# Substitutions in an antibody Fv modelled against a RimI-like acetylase

Target, a ribosomal protein S18 acetylase RimI-like enzyme from Actinomycetospora: MTGPTITLHDARPDAEPGLGALRGYVGDVIGRMNGRPATDEEIDAFVAESPHGGLVPPEGVFVLALGAEDTVLGCAGLRFVGPGVPDDAAEIKRMWTAPAARGLGVGKALLDDLLRRAREAGRARVVLDTRADLVEARTLYERAGFVEVEPYNANPYAQVWYALDLR

Starting Fv: VH: QVQLVQSGAEVKKPGSSVKVSCKASGYTFTSGGPHWVRQAPGQGLEWIGVIYPDAGSTAYNQKFKGRATITADKSTSTAYMELSSLRSEDTAVYYCARIDYRYKPSQHALTVWGQGTLVTVSS VL: QIQLTQSPSSLSASVGDRVTITCSASSSFGVFYWYQQKPGKAPKAWIYKTSNLQSGVPSRFSGSGSGTDYTLTISSLQPEDFATYYCQQATEYTSTFGGGTKVEIK

Predicted complex (target, then binder):
Amino acid sequence: MTGPTITLHDARPDAEPGLGALRGYVGDVIGRMNGRPATDEEIDAFVAESPHGGLVPPEGVFVLALGAEDTVLGCAGLRFVGPGVPDDAAEIKRMWTAPAARGLGVGKALLDDLLRRAREAGRARVVLDTRADLVEARTLYERAGFVEVEPYNANPYAQVWYALDLR
Amino acid sequence: QVQLVQSGAEVKKPGSSVKVSCKASGYTFTSGGPHWVRQAPGQGLEWIGVIYPDAGSTAYNQKFKGRATITADKSTSTAYMELSSLRSEDTAVYYCARIDYRYKPSQHALTVWGQGTLVTVSS
Amino acid sequence: QIQLTQSPSSLSASVGDRVTITCSASSSFGVFYWYQQKPGKAPKAWIYKTSNLQSGVPSRFSGSGSGTDYTLTISSLQPEDFATYYCQQATEYTSTFGGGTKVEIK
Repeated sequence: MTGPTITLHDARPDAEPGLGALRGYVGDVIGRMNGRPATDEEIDAFVAESPHGGLVPPEGVFVLALGAEDTVLGCAGLRFVGPGVPDDAAEIKRMWTAPAARGLGVGKALLDDLLRRAREAGRARVVLDTRADLVEARTLYERAGFVEVEPYNANPYAQVWYALDLR
Repeated sequence: QVQLVQSGAEVKKPGSSVKVSCKASGYTFTSGGPHWVRQAPGQGLEWIGVIYPDAGSTAYNQKFKGRATITADKSTSTAYMELSSLRSEDTAVYYCARIDYRYKPSQHALTVWGQGTLVTVSS
Repeated sequence: QIQLTQSPSSLSASVGDRVTITCSASSSFGVFYWYQQKPGKAPKAWIYKTSNLQSGVPSRFSGSGSGTDYTLTISSLQPEDFATYYCQQATEYTSTFGGGTKVEIK
């Protein structure tokens, strides 16, 4: 019997190894927005605006998916406090899968874990925003029962908003 | 039909406070604003902050943190911006503004503006 | 916070001229917008997300840019285009405006 391919670990987004995953997420966001690879300086400036983004206890959590030899496969966060986060909800942020790890079920593993944590925290629903062109992520959310909703925040990077009723 | 209607002009003395209201109609008073923006005579636009009424949370331009307080009353669909410790350089037209999500949610520009409230600070 | 520098602060131009206004950001991760304002009026949203014209904005206007450098261009200035133009950036947390560019009749 082979050991687990993916393991999930709490991490800080503002320190390694979590910071490396966060920088991967930020690089993708900036790169899509600007139509070219993000520079280290651009990623640094993005991270410096809110280093943990509310993704540290007790305000939230940041989770890494690790593979063989502790290779970072992806990350995701859940926060209870943040810009536009409804009082009865938890918000998923920073969902990212490393390019080499796509198609391995990393996104589903992370999503399932965050939903469990939101239920354990007694939240009535989970919300998120995303880009319209992230088709694979949107399919993942819709298969998990998320439905498209009206914007709950003014996040300028967002194009589509989703909610999942936990009750 | 989406409208933001602000309270009337005010004349204030230095050191006092002002509270400007912004009543929303023609849409659901929920997340995504209003924002508050001011403009001193002959000067440019300056973002003050935003409220998210459903979340009950706010964000501020660091310049105004500690002096500006943005609140909302969801039962009356009214937001408020209070500025304390007024100085003569706070003389400005104060606007509330928001995104109109009903037409194109991916447009995140401030498309709906109140008429503005002139606040004059003089001794 | 991201600081925006608009250039020029003012310009004089004739009807029919091509006008270009620039906005430089201290960091490249904000999302960019443009507003038109006429004297005594609230600003109007003009261009959203760098290059997309708001409804009702004439096609002689265009926006472009990436990274730290953004422009608004009027291909053939018309009498109704004499106004002040502001760039704005927004992040998840905060927003700032540029200092404005006043376009005056020559």

The site comprised target loops around Pro83 and Pro151–Tyr157, a helix bearing Phe46 and Glu49, and a basic cluster of Arg79, Lys93 and Arg94. Binder residues are marked HC (heavy chain) or LC (light chain), unmarked residues belong to the target, and numbering is sequential along each chain. All structures and binding effects were predicted computationally, not measured.

## Round 1: HC p.Tyr52Arg, LC p.Glu92Pro, LC p.Thr94Ser

Together, HC p.Tyr52Arg, LC p.Glu92Pro and LC p.Thr94Ser were predicted to weaken binding greatly. HC Tyr52 (CDR-H2) had rested on Pro83, Gly84 and Asn153. In CDR-L3, LC Glu92 had formed salt bridges with the basic cluster, and LC Thr94 had hydrogen-bonded to Glu49. The variant could not be placed reliably, so lost charge pairing was only one possible cause.

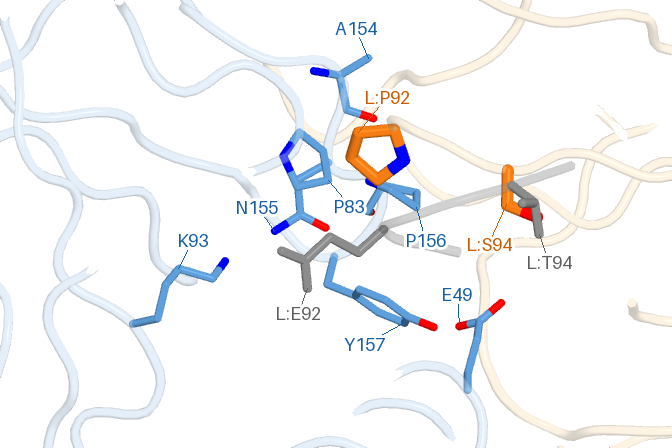
LC p.Glu92Pro and p.Thr94Ser overlaid on the earlier pose, with old side chains gray, new ones orange, and target residues including Glu49 and Lys93 blue. Each close-up shows one of several predicted models, with close polar atoms joined by dashes; the discussion ignores those that don't recur across predictions.

## Round 2: LC p.Phe29Leu

With LC p.Phe29Leu in CDR-L1, the Fv was expected to be a weaker binder than the start. Leucine kept the ring's contacts with Phe46 and Glu49 but lost Ile30 and Ala45, suggesting a poorer fit in this pose.

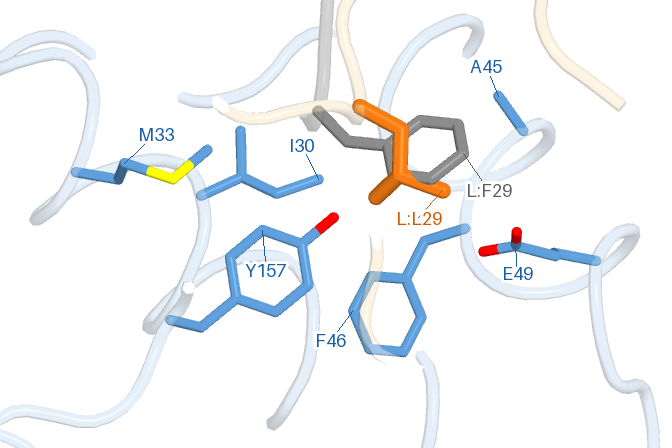
LC p.Phe29Leu beside Ile30, Ala45, Phe46 and Glu49.

## Round 3: HC p.Ser31Thr, LC p.Phe29Ala

HC p.Ser31Thr with LC p.Phe29Ala outperformed the start in silico and became the running best. HC Thr31 (CDR-H1) lay against Glu150, whereas serine had touched Tyr152 and hydrogen-bonded to the Pro151 backbone. LC Ala29 kept only Ala45 and a backbone hydrogen bond to Tyr157. Elsewhere, HC His108 gained a hydrogen bond to the Ala158 backbone. Neither substitution could be credited separately.

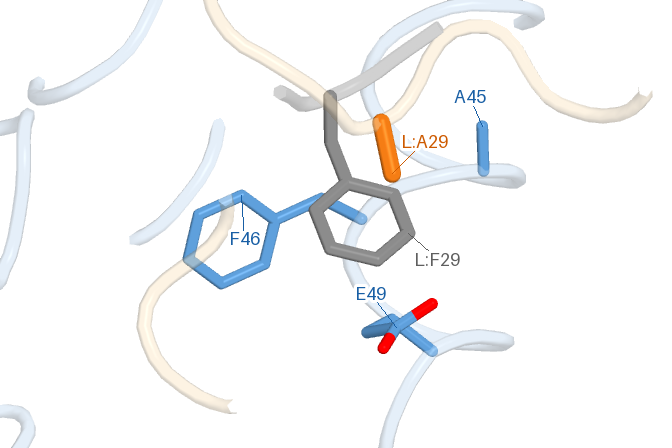
LC p.Phe29Ala near Ala45, Phe46 and Glu49, with the old binder overlaid on the new pose.

## Round 4: HC p.Tyr52Ser, LC p.Val31Trp, LC p.Tyr93Asp

Combining HC p.Tyr52Ser, LC p.Val31Trp and LC p.Tyr93Asp made binding far less likely, by the model, and left the pose uncertain. HC Tyr52 had lined Pro151–Asn153, LC Val31 had touched Pro156 and Tyr157, and LC Tyr93 had hydrogen-bonded to Arg79 and Arg94. Lost aromatic packing or crowding by tryptophan may have contributed.

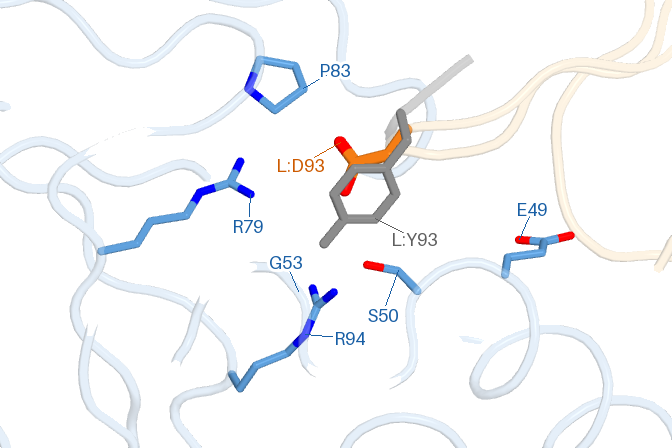
LC p.Tyr93Asp with Ser50, Arg79, Pro83 and Arg94.

## Round 5: LC p.Ser28Lys

LC p.Ser28Lys left predicted binding about the same and was not kept. Like serine, lysine at this CDR-L1 position only grazed Glu41, Glu42 and Ala45, forming no salt bridge despite the nearby acids.

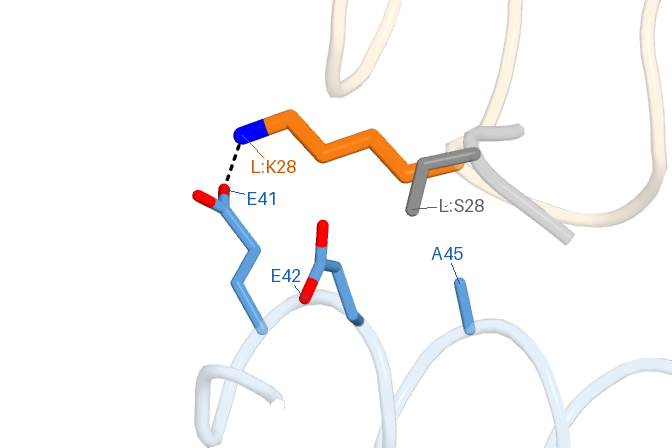
LC p.Ser28Lys near Glu41, Glu42 and Ala45.

## Round 6: LC p.Thr91Lys

LC p.Thr91Lys in CDR-L3 underperformed severely in silico. Threonine had leaned on Glu49, a plausible partner for lysine, yet no dependable pose emerged. The contacts did not explain this result.

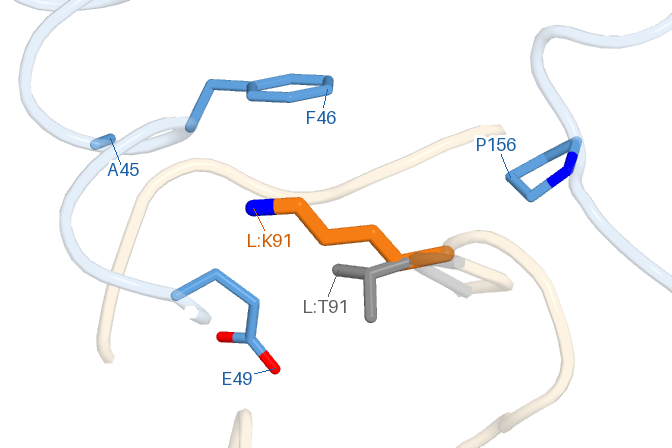
LC p.Thr91Lys overlaid on the earlier pose, near Phe46, Glu49 and Pro156.

## Round 7: HC p.Ser57Val, LC p.Glu92Gln

The Fv carrying HC p.Ser57Val and LC p.Glu92Gln was expected to be a much weaker binder. HC Ser57 (CDR-H2) had hydrogen-bonded to the Gly84 and Tyr152 backbones, and LC Glu92 had paired with the basic cluster. Valine lacks the hydroxyl and glutamine the charge; either loss could have mattered, but the new arrangement was unresolved.

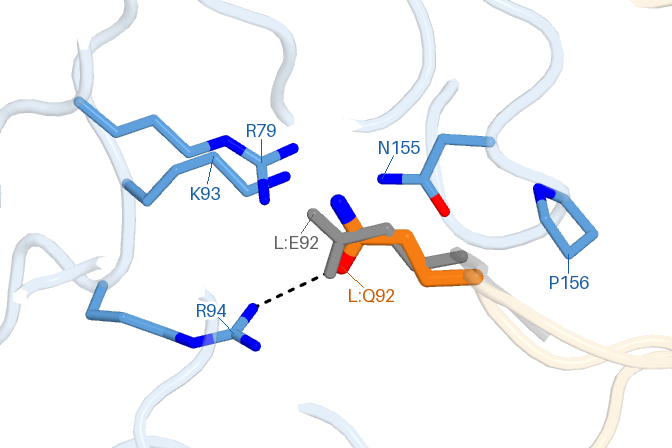
LC p.Glu92Gln with Arg79, Lys93 and Arg94.

## Round 8: LC p.Tyr93Asp

Alone, LC p.Tyr93Asp was predicted to strengthen binding, and it entered the running best. Aspartate replaced tyrosine's hydrogen bonds to Arg79 and Arg94 with a salt bridge to Arg79 while still touching Pro83. A second acid in CDR-L3 probably suited this positive surface.

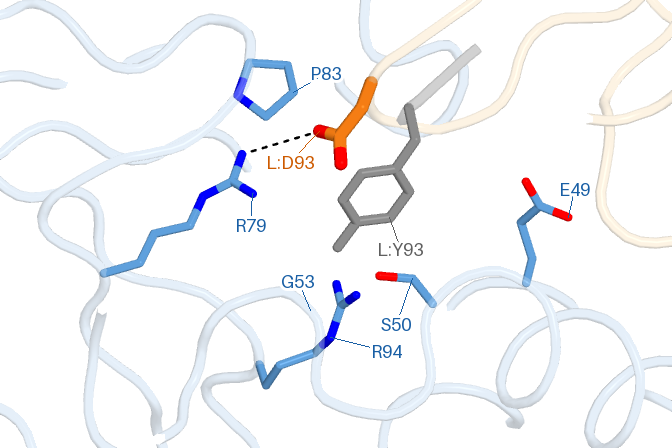
LC p.Tyr93Asp beside Arg79, Pro83 and Arg94.

## Round 9: HC p.Thr31Ser, HC p.Ala55Ser, LC p.Ala29Phe

HC p.Thr31Ser, HC p.Ala55Ser and LC p.Ala29Phe jointly underperformed by a wide margin in silico. HC Ser31 lost Glu150, and HC Ser55 (CDR-H2) lost Tyr152 and a backbone hydrogen bond to Arg125. HC Tyr52 shifted from Pro151 and Tyr152 toward Pro83 and Gly84. LC Phe29 added Ile30 and Phe46, apparently without compensating.

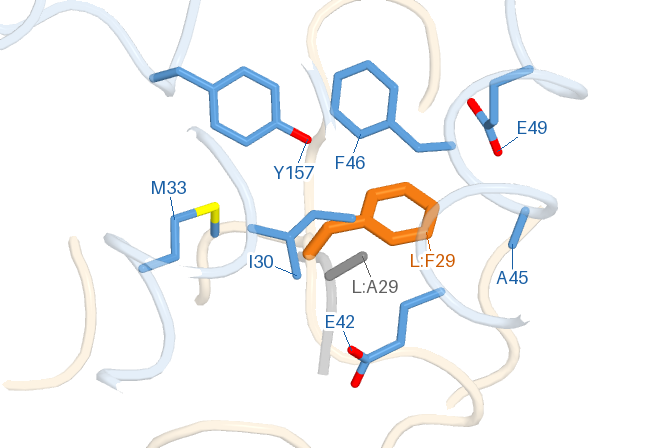
LC p.Ala29Phe near Ile30 and Phe46, with the old binder overlaid on the new pose.

## Round 10: LC p.Ala29Phe

By itself, LC p.Ala29Phe made the Fv less likely to bind, by the model. The ring again reached Ile30 and Phe46, but LC Asp93 lost its Arg79 salt bridge, and LC Ile2 and LC Thr91 left Glu49. Extra local packing seemed to cost contacts elsewhere in this background.

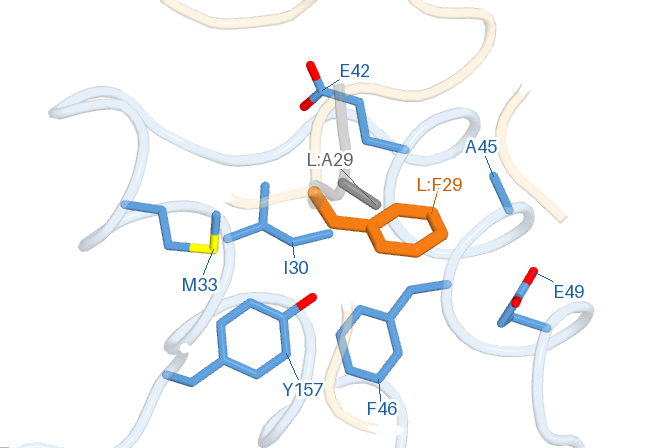
LC p.Ala29Phe near Phe46 and Glu49, with the previous binder superimposed on the new pose.

## Round 11: HC p.Ser57Asp, HC p.Tyr101Asp, LC p.Tyr33Phe

A large weakening of binding was predicted for HC p.Ser57Asp, HC p.Tyr101Asp and LC p.Tyr33Phe together. HC Ser57 had nestled against Gly84 and Pro86, HC Tyr101 (CDR-H3) had covered Pro151, and LC Tyr33 (CDR-L1) had only brushed Pro156. Carboxylates may have been costly to bury against uncharged loop residues, although no trustworthy pose confirmed this.

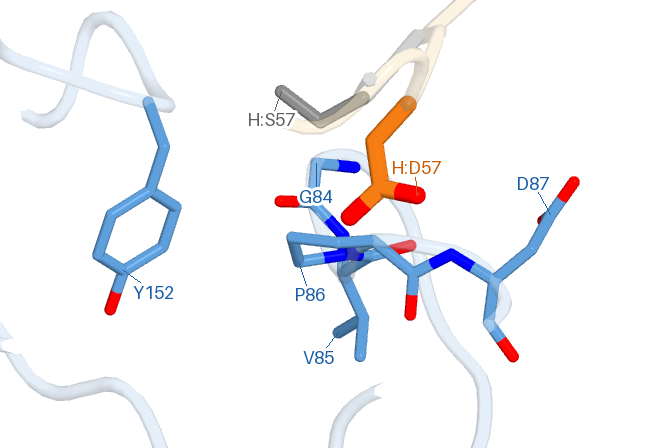
HC p.Ser57Asp overlaid on the earlier pose, near Gly84, Pro86 and Tyr152.

## Round 12: HC p.Asp54Tyr, HC p.Ser106Pro, LC p.Ala29Phe

With HC p.Asp54Tyr, HC p.Ser106Pro and LC p.Ala29Phe, the Fv was expected to be a stronger binder and became the running best. HC Tyr54 (CDR-H2) lay on Val149 and Glu150, where aspartate had made no stable contact. HC Pro106 (CDR-H3) kept Gln159 and added Trp161. LC Phe29 met Phe46, Glu49 and Tyr157. Because phenylalanine alone had underperformed, the new HC packing plausibly supplied the gain, though neither HC substitution was isolated.

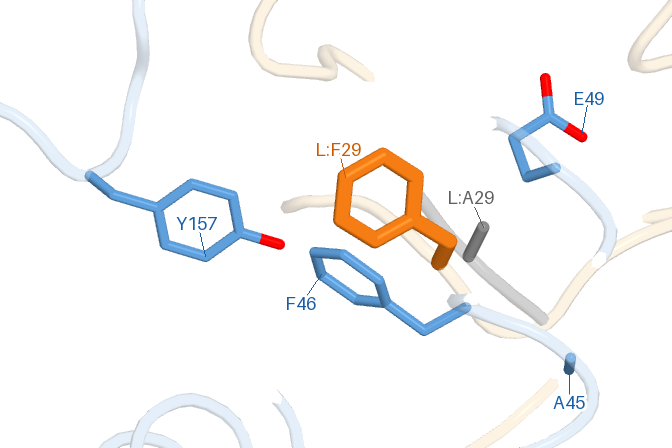
LC p.Ala29Phe with Phe46, Glu49 and Tyr157.

## Round 13: HC p.Ser57Trp, LC p.Ala90Trp, LC p.Glu92Leu

The combination of HC p.Ser57Trp, LC p.Ala90Trp and LC p.Glu92Leu underperformed in silico. Both tryptophans reached Ala154, but HC Trp57 lacked serine's hydrogen bond to the Tyr152 backbone, and LC Leu92 gave up the salt bridges to Lys93 and Arg94. Added bulk apparently did not replace these polar interactions.

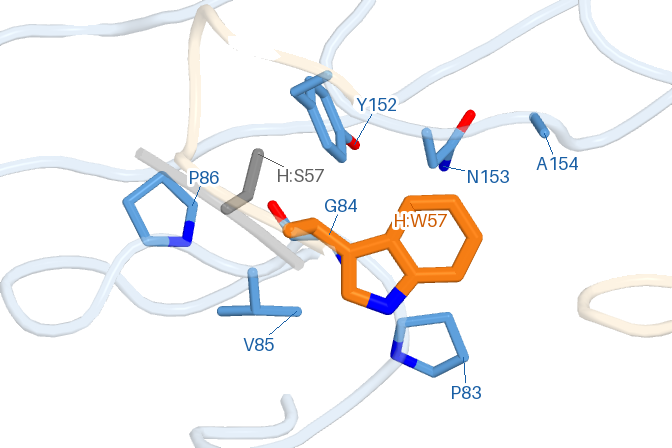
HC p.Ser57Trp beside Pro83, Gly84, Asn153 and Ala154.

## Round 14: LC p.Thr91Arg

Predicted binding was essentially unchanged by LC p.Thr91Arg, which was not retained. Threonine had only skimmed Ala154–Pro156, whereas arginine formed a salt bridge with Glu49. The cost of desolvating and ordering a long side chain may have offset that pairing.

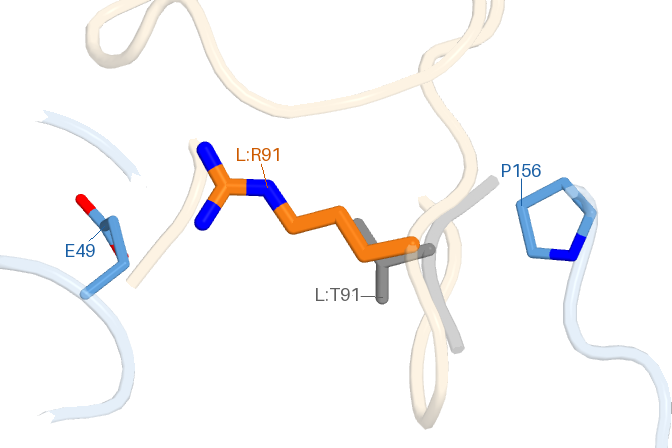
LC p.Thr91Arg with Glu49 and Pro156.

## Round 15: HC p.Tyr52Phe, LC p.Phe29Ala, LC p.Glu92Leu

HC p.Tyr52Phe, LC p.Phe29Ala and LC p.Glu92Leu were together predicted to weaken binding. HC Phe52 preserved the packing along Pro151–Ala154, while LC Ala29 lost Glu49 and LC Leu92 lost its pairing with Lys93 and Arg94. The missing charge was a likely, though unisolated, contributor.

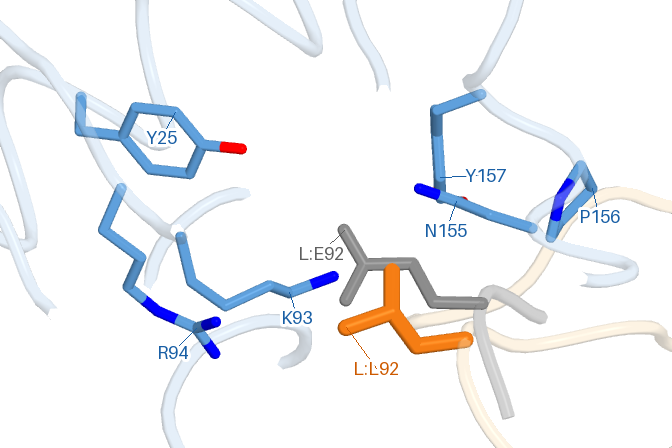
LC p.Glu92Leu near Lys93, Arg94 and Asn155.

## Final design

The round 12 design was best overall and was expected to be a far stronger binder than the start. Its net substitutions were HC p.Ser31Thr, HC p.Asp54Tyr, HC p.Ser106Pro and LC p.Tyr93Asp, and its interface was modelled with confidence.

Final Fv: VH: QVQLVQSGAEVKKPGSSVKVSCKASGYTFTTGGPHWVRQAPGQGLEWIGVIYPYAGSTAYNQKFKGRATITADKSTSTAYMELSSLRSEDTAVYYCARIDYRYKPPQHALTVWGQGTLVTVSS VL: QIQLTQSPSSLSASVGDRVTITCSASSSFGVFYWYQQKPGKAPKAWIYKTSNLQSGVPSRFSGSGSGTDYTLTISSLQPEDFATYYCQQATEDTSTFGGGTKVEIK

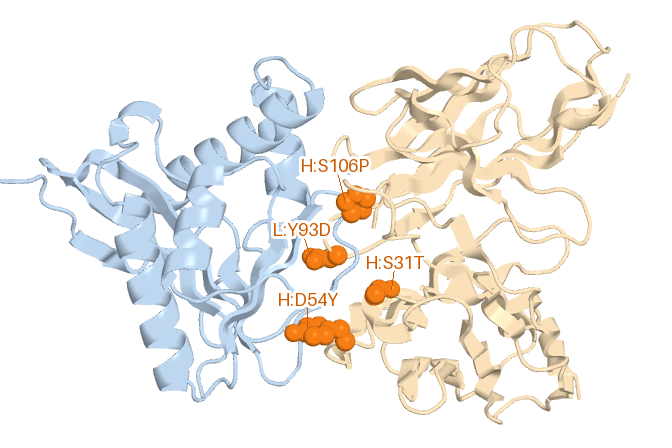
The final complex, with the target pale blue, the binder pale orange and side chains differing from the start as orange spheres.

## What the predictions favored

The predictions favored acids at LC positions 92 and 93, facing Arg79, Lys93 and Arg94. They also favored designs that covered Val149–Trp161 with rings, namely HC Tyr52, HC Tyr54, HC Tyr101, HC Pro106 and HC His108. Small hydroxyl residues completed that surface, with HC Thr31 against Glu150 and HC Ser57 bonded to the Tyr152 backbone. At LC position 29, the preference between phenylalanine and alanine appeared to depend on the remaining sequence.

Single substitutions argued against LC Leu29 and LC Lys91, while LC Lys28 and LC Arg91 offered no predicted benefit. Combined substitutions argued, less directly, against neutralizing LC Glu92, removing the ring at HC position 52 or 101, replacing HC Ser57, or introducing tryptophan where small residues met the target loops.